Client: My target is a metal-dependent transcriptional regulator from Eubacteriales, or possibly one domain of it: MRTFVNESAENYLETILILSKKLPVVRSVDIANELGFTKPSVSVAMKNLRQKNQITVTDSGFIYLTDSGKEIAEMIYERHRILSELLISLGVPEDIATQDACRIEHVISAESFDAVKKAIRRCREREDSAPVNPSASPATSTQS

My starting design is an antibody Fv: VH: QITLKESGPTLVKPTQTLTLTCTFSGFPWTHSLIEMSWIRQPPGKALEWLASIYLKDTKLYNPSLKSRLTVTKDTSKNQVVLTMTNMDPVDTATYYCARSLFFLADYWGQGTLVTVSS VL: DIQMTQSPSSLSTSVGDRVTITCRASQDISEYLAWYQQKPGKAPKLLIYDADALKSGVASRFSGSGSGTDFTFTISSLQPEDVATYFCQQSLNMSTTFGQGTKLEIK

The two are predicted to dock like this:
Amino acid sequence: MRTFVNESAENYLETILILSKKLPVVRSVDIANELGFTKPSVSVAMKNLRQKNQITVTDSGFIYLTDSGKEIAEMIYERHRILSELLISLGVPEDIATQDACRIEHVISAESFDAVKKAIRRCREREDSAPVNPSASPATSTQS
Amino acid sequence: QITLKESGPTLVKPTQTLTLTCTFSGFPWTHSLIEMSWIRQPPGKALEWLASIYLKDTKLYNPSLKSRLTVTKDTSKNQVVLTMTNMDPVDTATYYCARSLFFLADYWGQGTLVTVSS
Amino acid sequence: DIQMTQSPSSLSTSVGDRVTITCRASQDISEYLAWYQQKPGKAPKLLIYDADALKSGVASRFSGSGSGTDFTFTISSLQPEDVATYFCQQSLNMSTTFGQGTKLEIK
Repeated sequence: MRTFVNESAENYLETILILSKKLPVVRSVDIANELGFTKPSVSVAMKNLRQKNQITVTDSGFIYLTDSGKEIAEMIYERHRILSELLISLGVPEDIATQDACRIEHVISAESFDAVKKAIRRCREREDSAPVNPSASPATSTQS
Repeated sequence: QITLKESGPTLVKPTQTLTLTCTFSGFPWTHSLIEMSWIRQPPGKALEWLASIYLKDTKLYNPSLKSRLTVTKDTSKNQVVLTMTNMDPVDTATYYCARSLFFLADYWGQGTLVTVSS
Repeated sequence: DIQMTQSPSSLSTSVGDRVTITCRASQDISEYLAWYQQKPGKAPKLLIYDADALKSGVASRFSGSGSGTDFTFTISSLQPEDVATYFCQQSLNMSTTFGQGTKLEIK
């Protein structure tokens, strides 16, 4: 059974961000088409997001992210990227990795995702700092 | 000392297939997060990522070039091989092999200039 | 594609001067930005990763800052050996992209 904690709100916000890069304006119909949801379901979701001050809707029906909505959308986009590449690096085919990242990005806690980012940074720092061990160098007995 | 060295032809005719080999040493490729990447630089232009291959043999390709690229590896020989089909004069560039982690290339080969002309 | 725009395209200053180069991403890339130095005829050299992390063995006069879309690379006191082209790179997106570069020269 899939968890639905904050998933649909974040999914809508991320979708609005992505569509805003492709379209001159974003409307509820664009979101419904992209997600494969019904227009009534999208309308309810837009009302809820507007009440949370995560989007604005013009009199013409044009949808814009607020600063808080954009922050959430950009966070989800980052999670998608990091989780996708992590899965790919572990041997998951790219299409499966991106599908699974789309599922995980909405349900992973901020603490767990921060731990993943820290682990990647520690790995990079270890590879950056991998010094030659003097006692392990077979040719350096005359150097010590 | 980590070393990477590109080898292959330096002159290719239009429509031919380019094959480049990267031979590396000085690090254990045992971490799944490490990838080997091919990156090119046309004369006077920005670097362009081409392809990456992971220890677990998953592969990523630049979407604009994906139909022309194949990357493979032979870890027993410490080699990564790039194949690029249907070469054109606009593909004239220095081709680099690099060791990367999350696309950050911390060690590079010297590069090999490949000229595509008739 | 995430576009990386560097400024300035070229810069000529004196030894000892503070050098500042900027990089702007077309979308939020968090801290996933790197800086490279490339001397003529040589491969690029990674200097800074994760916006502000100095790679081991890189001189402390090099630094980076920024997050989101706006990033800055600084050389605190320019040395003669710092003549090079400097590139930014975003690594948030799997289709990693590079800035066009900033050519740094000494007057």

How does it sit?

Consultant: Every pose and outcome here comes from structure prediction, with nothing measured. Numbering runs sequentially along each chain, without an antibody scheme.

The site is mostly helical. Heavy-chain CDR-H2 covers target E85 through E94, while CDR-H3 reaches E85, L86 and the stretch from I120 to E127. Light-chain CDR-L1 and CDR-L3 lie around target Y77 and E78, and CDR-L2 meets R121, R124 and D128. This is our first template, meaning the best design so far, on which replacements are made and judged.

Client: Does heavy-chain L60K + light-chain M94D make the association less stable?

Consultant: Yes, it is predicted to be less stable. Both original side chains rest against target I88, and the leucine also touches E94. The variant has no reliable pose. Charges probably suit that nonpolar isoleucine poorly, though neither replacement can be blamed alone.

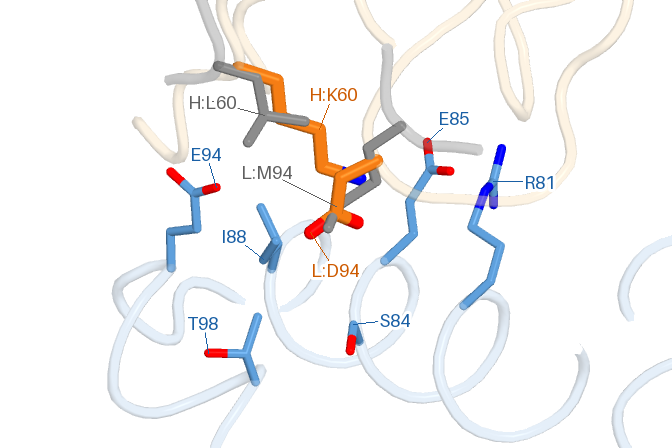
Heavy-chain L60K + light-chain M94D laid onto the template's pose near target I88 and E94, with old side chains gray, new ones orange and target residues blue. Only one of the repeated predictions is pictured each time, with dashes for its possible hydrogen bonds; the description keeps to bonds found in a majority of the models.

Client: Would a heavy-chain I34Y+Y54S design lose its grip?

Consultant: Yes, its modelled grip loosens. Heavy-chain I34 only grazes target E127, but Y54 hydrogen-bonds to target E85 and lies against I88 and S89. The new contacts are uncertain, but serine is plausibly too short to do the ring's work.

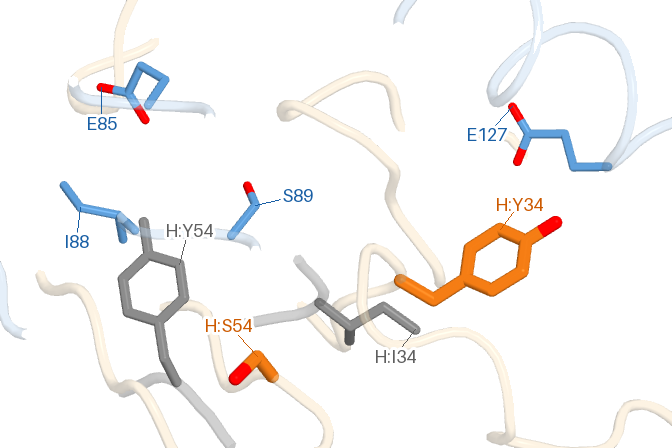
Heavy-chain I34Y+Y54S with target E85, I88, S89 and E127.

Client: Heavy-chain L101E + light-chain K55H: good idea or bad idea?

Consultant: Bad idea; predicted binding drops. The leucine sits against target C123 and R124, and the lysine against D128. No dependable pose emerges, so I can only infer a cost from losing nonpolar packing, a positive charge near the aspartate, or both.

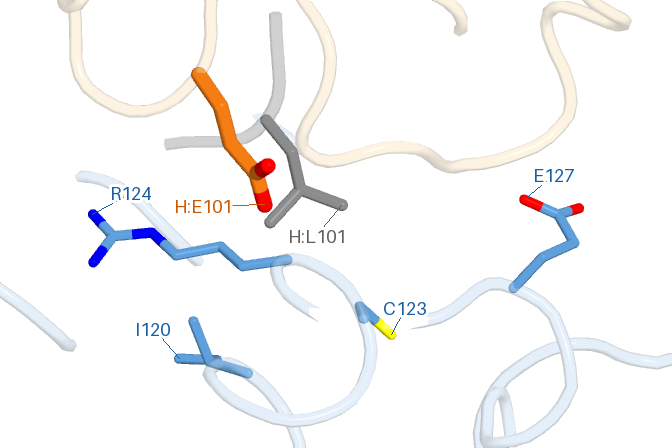
Heavy-chain L101E beside target C123, R124 and E127.

Client: I only have budget for designs that improve binding. Does heavy-chain H31N+F102M qualify?

Consultant: It qualifies; computed binding goes up. In CDR-H1, the histidine only brushes target R126 and E127, whereas asparagine hydrogen-bonds to E127. In CDR-H3, methionine keeps phenylalanine's contacts with target E85 and I120, loses L86 and adds a backbone hydrogen bond to R81. Either the polar amide or the more flexible side chain could be helping. Both enter the template.

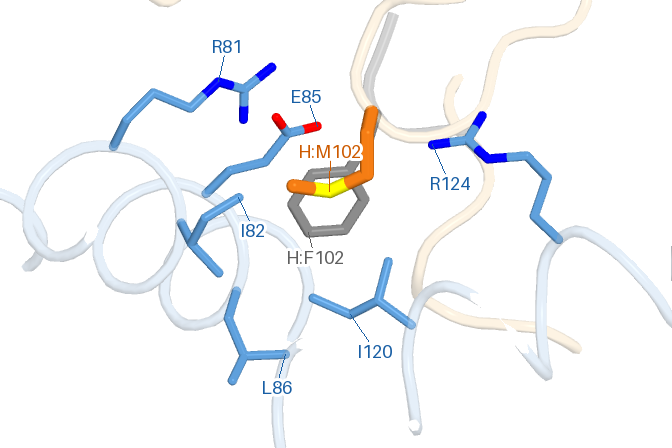
Heavy-chain F102M among target R81, E85, L86 and I120.

Client: Suppose heavy-chain T58L were present. Would this be a poorer binder?

Consultant: Yes, a far poorer one, by prediction. This CDR-H2 threonine hydrogen-bonds to the backbone of target I88 and fits against I88, G91 and V92, where the helix gives way to a loop. The variant cannot be placed with confidence. Leucine lacks the hydroxyl and may be too bulky there.

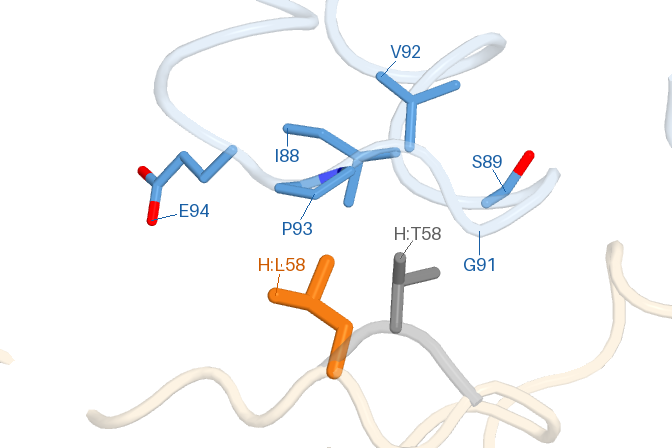
Heavy-chain T58L near target I88, G91 and V92.

Client: Does heavy-chain F27T+L60N destabilize the association?

Consultant: Yes, the modelled association is much less stable. Heavy-chain F27 hardly reaches target V132, while L60 contacts target I88 and E94. There is no trustworthy new pose. A polar residue at heavy-chain 60 again accompanies a decline, but losing the phenylalanine might also unsettle CDR-H1.

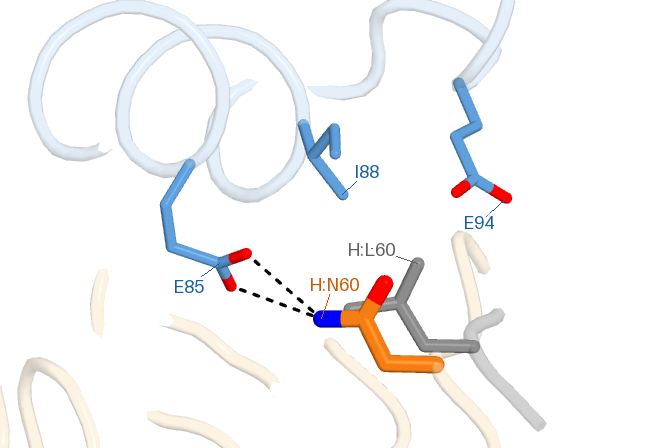
Heavy-chain L60N with target E85, I88 and E94.

Client: If light-chain S91Y were made, would it lose grip?

Consultant: No, its grip is expected to tighten. Serine and tyrosine at this CDR-L3 position make the same backbone hydrogen bond to target R81, so the contacts don't explain the gain. The template takes on S91Y.

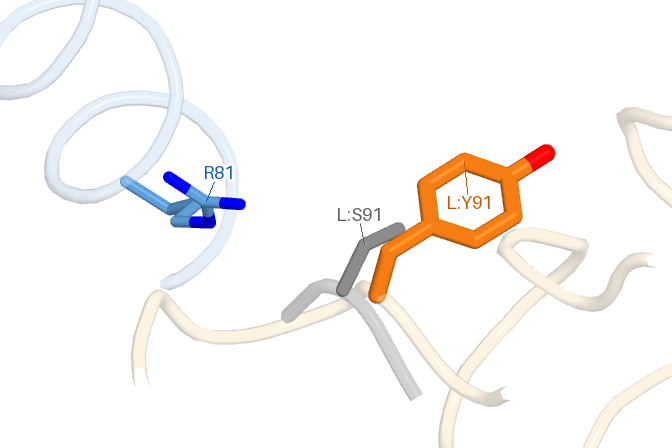
Light-chain S91Y beside target R81.

Client: Is heavy-chain N31L+L33F a good idea or a bad one?

Consultant: A bad one; predicted binding drops sharply. Leucine at 31 still touches target E127 but cannot make asparagine's hydrogen bond. Phenylalanine at 33 keeps the contact with target C123, while heavy-chain L101 loses its own. The cause could be a nonpolar group against a carboxylate, crowding by the ring, or both.

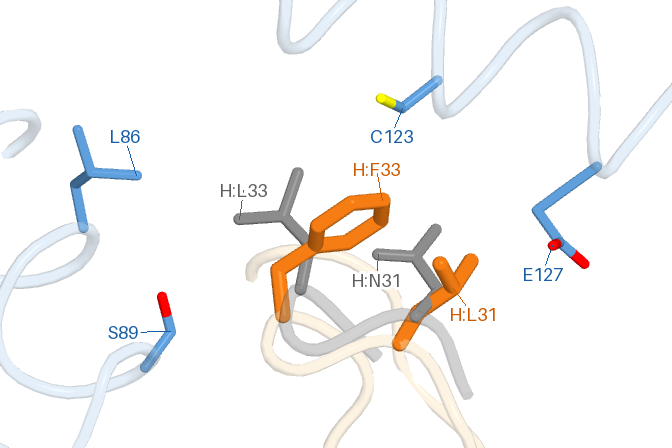
Heavy-chain N31L+L33F near target C123 and E127.

Client: Does light-chain Y32N earn a place in my budget?

Consultant: It doesn't; computed binding goes down. The CDR-L1 tyrosine hydrogen-bonds to target E78 and lies across E78 and I82. Asparagine trades that for a hydrogen bond to R81. Elsewhere, light-chain M94 picks up target S84, and heavy-chain D106 nears the like-charged target D128. The small amide apparently cannot make up for the ring.

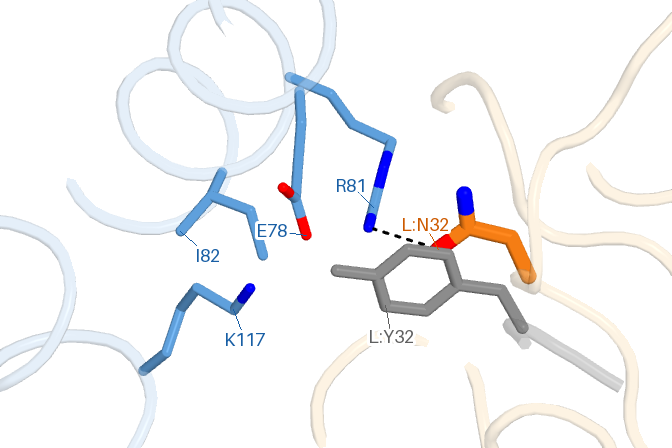
Light-chain Y32N with target E78, R81 and I82.

Client: Suppose it carried heavy-chain K56V + light-chain Y32R. Would it bind more poorly?

Consultant: Yes, far more poorly, as modelled. The lysine lies along target L90 and G91, and the tyrosine holds E78 and I82. Arginine might seem a natural partner for that glutamate, but no convincing pose results. Losing the ring probably hurts again, and valine's share is unknown.

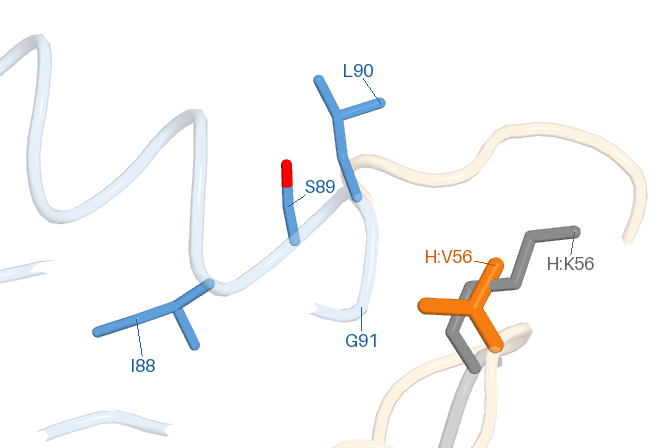
Heavy-chain K56V beside target L90 and G91.

Client: Does heavy-chain F103S + light-chain N93D make the complex less stable?

Consultant: No, it is predicted to become much more stable. The phenylalanine merely leans on target E85, whereas serine hydrogen-bonds to it through both backbone and side chain. The asparagine scarcely meets target Y77 and R81, whereas aspartate hydrogen-bonds to Y77 and forms a salt bridge with R81. These charged target residues seem to prefer complementary polar partners.

Nearby, heavy-chain L101 gains a backbone hydrogen bond to target R124 and contact with E127, and heavy-chain M102 reaches target L86. Both replacements join the template.

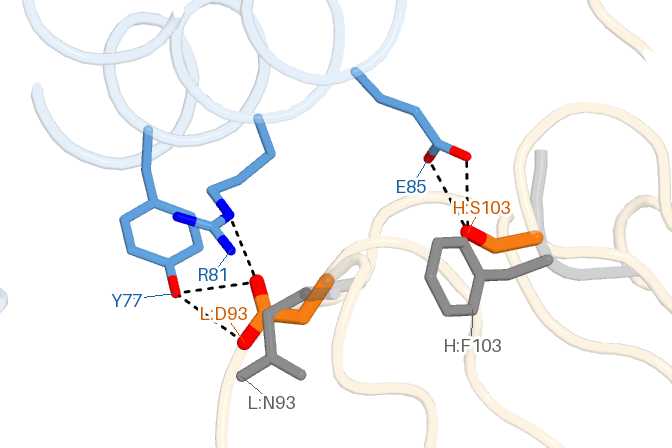
Heavy-chain F103S + light-chain N93D with target Y77, R81 and E85.

Client: Would going back with light-chain D93N loosen the grip?

Consultant: Yes, the computed grip loosens. Asparagine keeps the hydrogen bond to target Y77 but loses the salt bridge to R81. Since the side chains are similar in shape, this suggests that the charge itself contributes. Aspartate stays.

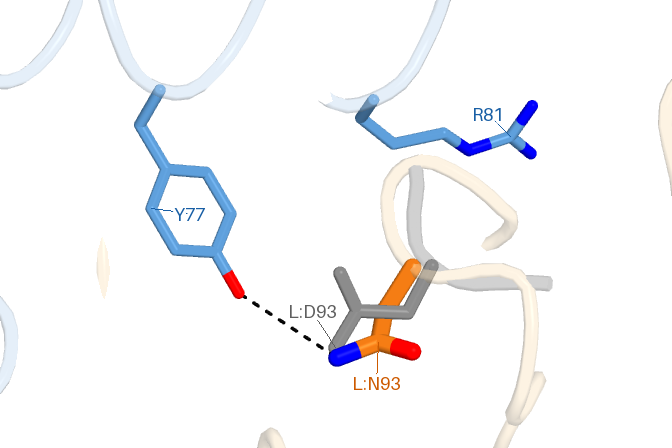
Light-chain D93N facing target Y77 and R81.

Client: Heavy-chain D106H: good or bad for binding?

Consultant: Neither, really. Predicted binding holds steady. The CDR-H3 aspartate just skims target E127, while histidine rests on R124 and E127. Heavy-chain R99 and Y107 also settle against target E127, with Y107 hydrogen-bonding to its backbone. The added contacts bring no clear benefit, and the template keeps the aspartate.

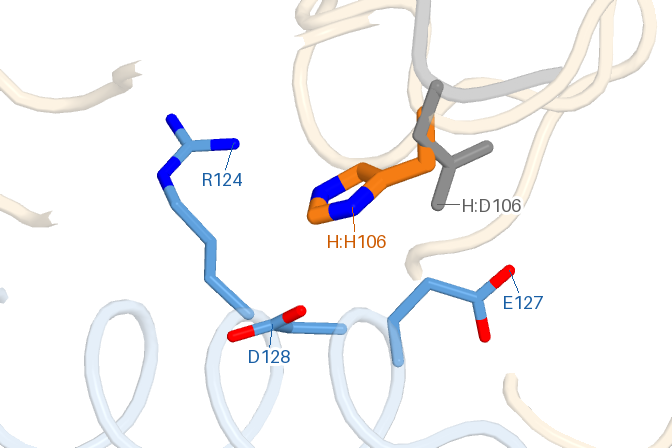
Heavy-chain D106H near target R124, E127 and D128.

Client: Does heavy-chain M102Q qualify for the budget?

Consultant: It doesn't; expected binding falls. Methionine nestles against target E85, L86 and I120. Of those, glutamine keeps only I120, adding a hydrogen bond to R124. Light-chain S56 also loses its backbone hydrogen bond to target D128, which now lies close to the like-charged heavy-chain D106. This partly hydrophobic patch seems to prefer a nonpolar occupant.

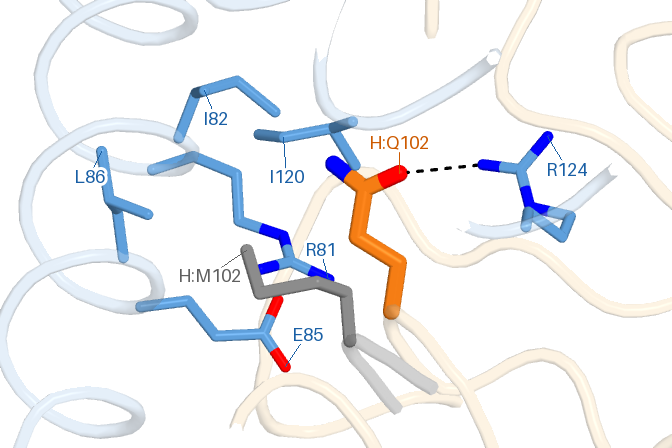
Heavy-chain M102Q among target E85, L86, I120 and R124.

Client: With heavy-chain F27I+R99H present, would it be a poorer binder?

Consultant: Yes, a poorer one in the prediction. Neither residue at 27 has a consistent target contact. At 99, arginine's salt bridge with target E127 dwindles to a glancing touch from the shorter, mostly neutral histidine. The pose shifts, gaining hydrogen bonds to target R81 but losing some packing at E78, L86 and E127. The salt bridge is a plausible cause, though the pairing prevents certainty.

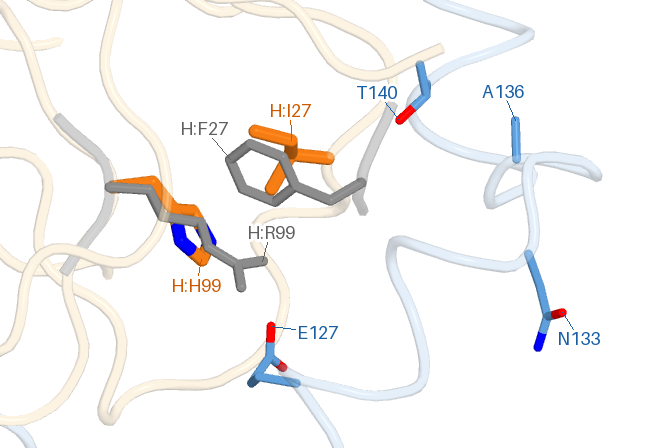
Heavy-chain F27I+R99H with target E127 and N133.

Client: Which design ranks highest overall?

Consultant: The one with heavy-chain H31N+F102M+F103S and light-chain S91Y+N93D. It has a confidently modelled interface and is predicted to bind far better than the start: VH: QITLKESGPTLVKPTQTLTLTCTFSGFPWTNSLIEMSWIRQPPGKALEWLASIYLKDTKLYNPSLKSRLTVTKDTSKNQVVLTMTNMDPVDTATYYCARSLMSLADYWGQGTLVTVSS VL: DIQMTQSPSSLSTSVGDRVTITCRASQDISEYLAWYQQKPGKAPKLLIYDADALKSGVASRFSGSGSGTDFTFTISSLQPEDVATYFCQQYLDMSTTFGQGTKLEIK

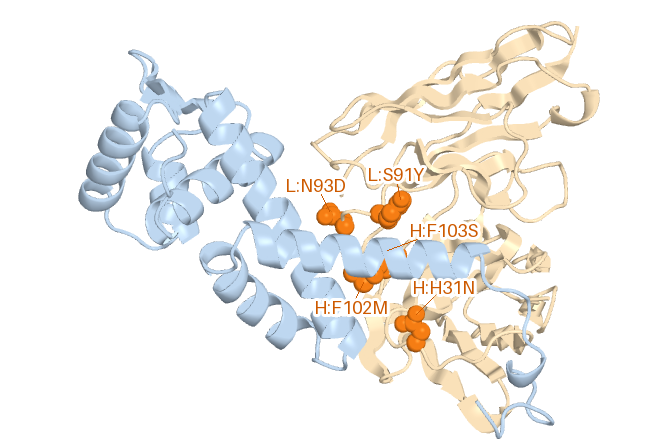
The whole final complex, target pale blue and binder pale orange, with side chains that differ from the start as orange spheres.

Client: So what does this target want from a binder?

Consultant: The predictions favor polar partners for its charged residues, most clearly aspartate at light-chain 93 for target R81. Paired replacements also support heavy-chain S103 and Y54 for target E85, and heavy-chain R99 for target E127. Light-chain D50 pairs with target R121 and R124, though no design varies it.

They also favor a small hydroxyl-bearing threonine at heavy-chain 58 against the target's I88 backbone, a nonpolar methionine at heavy-chain 102 against target L86 and I120, and tyrosine at light-chain 32 across target E78 and I82. Tyrosine is preferred at light-chain 91 for unclear reasons, and the leucines at heavy-chain 60 and 101 look worth keeping, on paired evidence only.

They disfavor nonpolar bulk at heavy-chain 58, neutralizing light-chain 93, and giving up packing at light-chain 32 or heavy-chain 102 in exchange for a new hydrogen bond.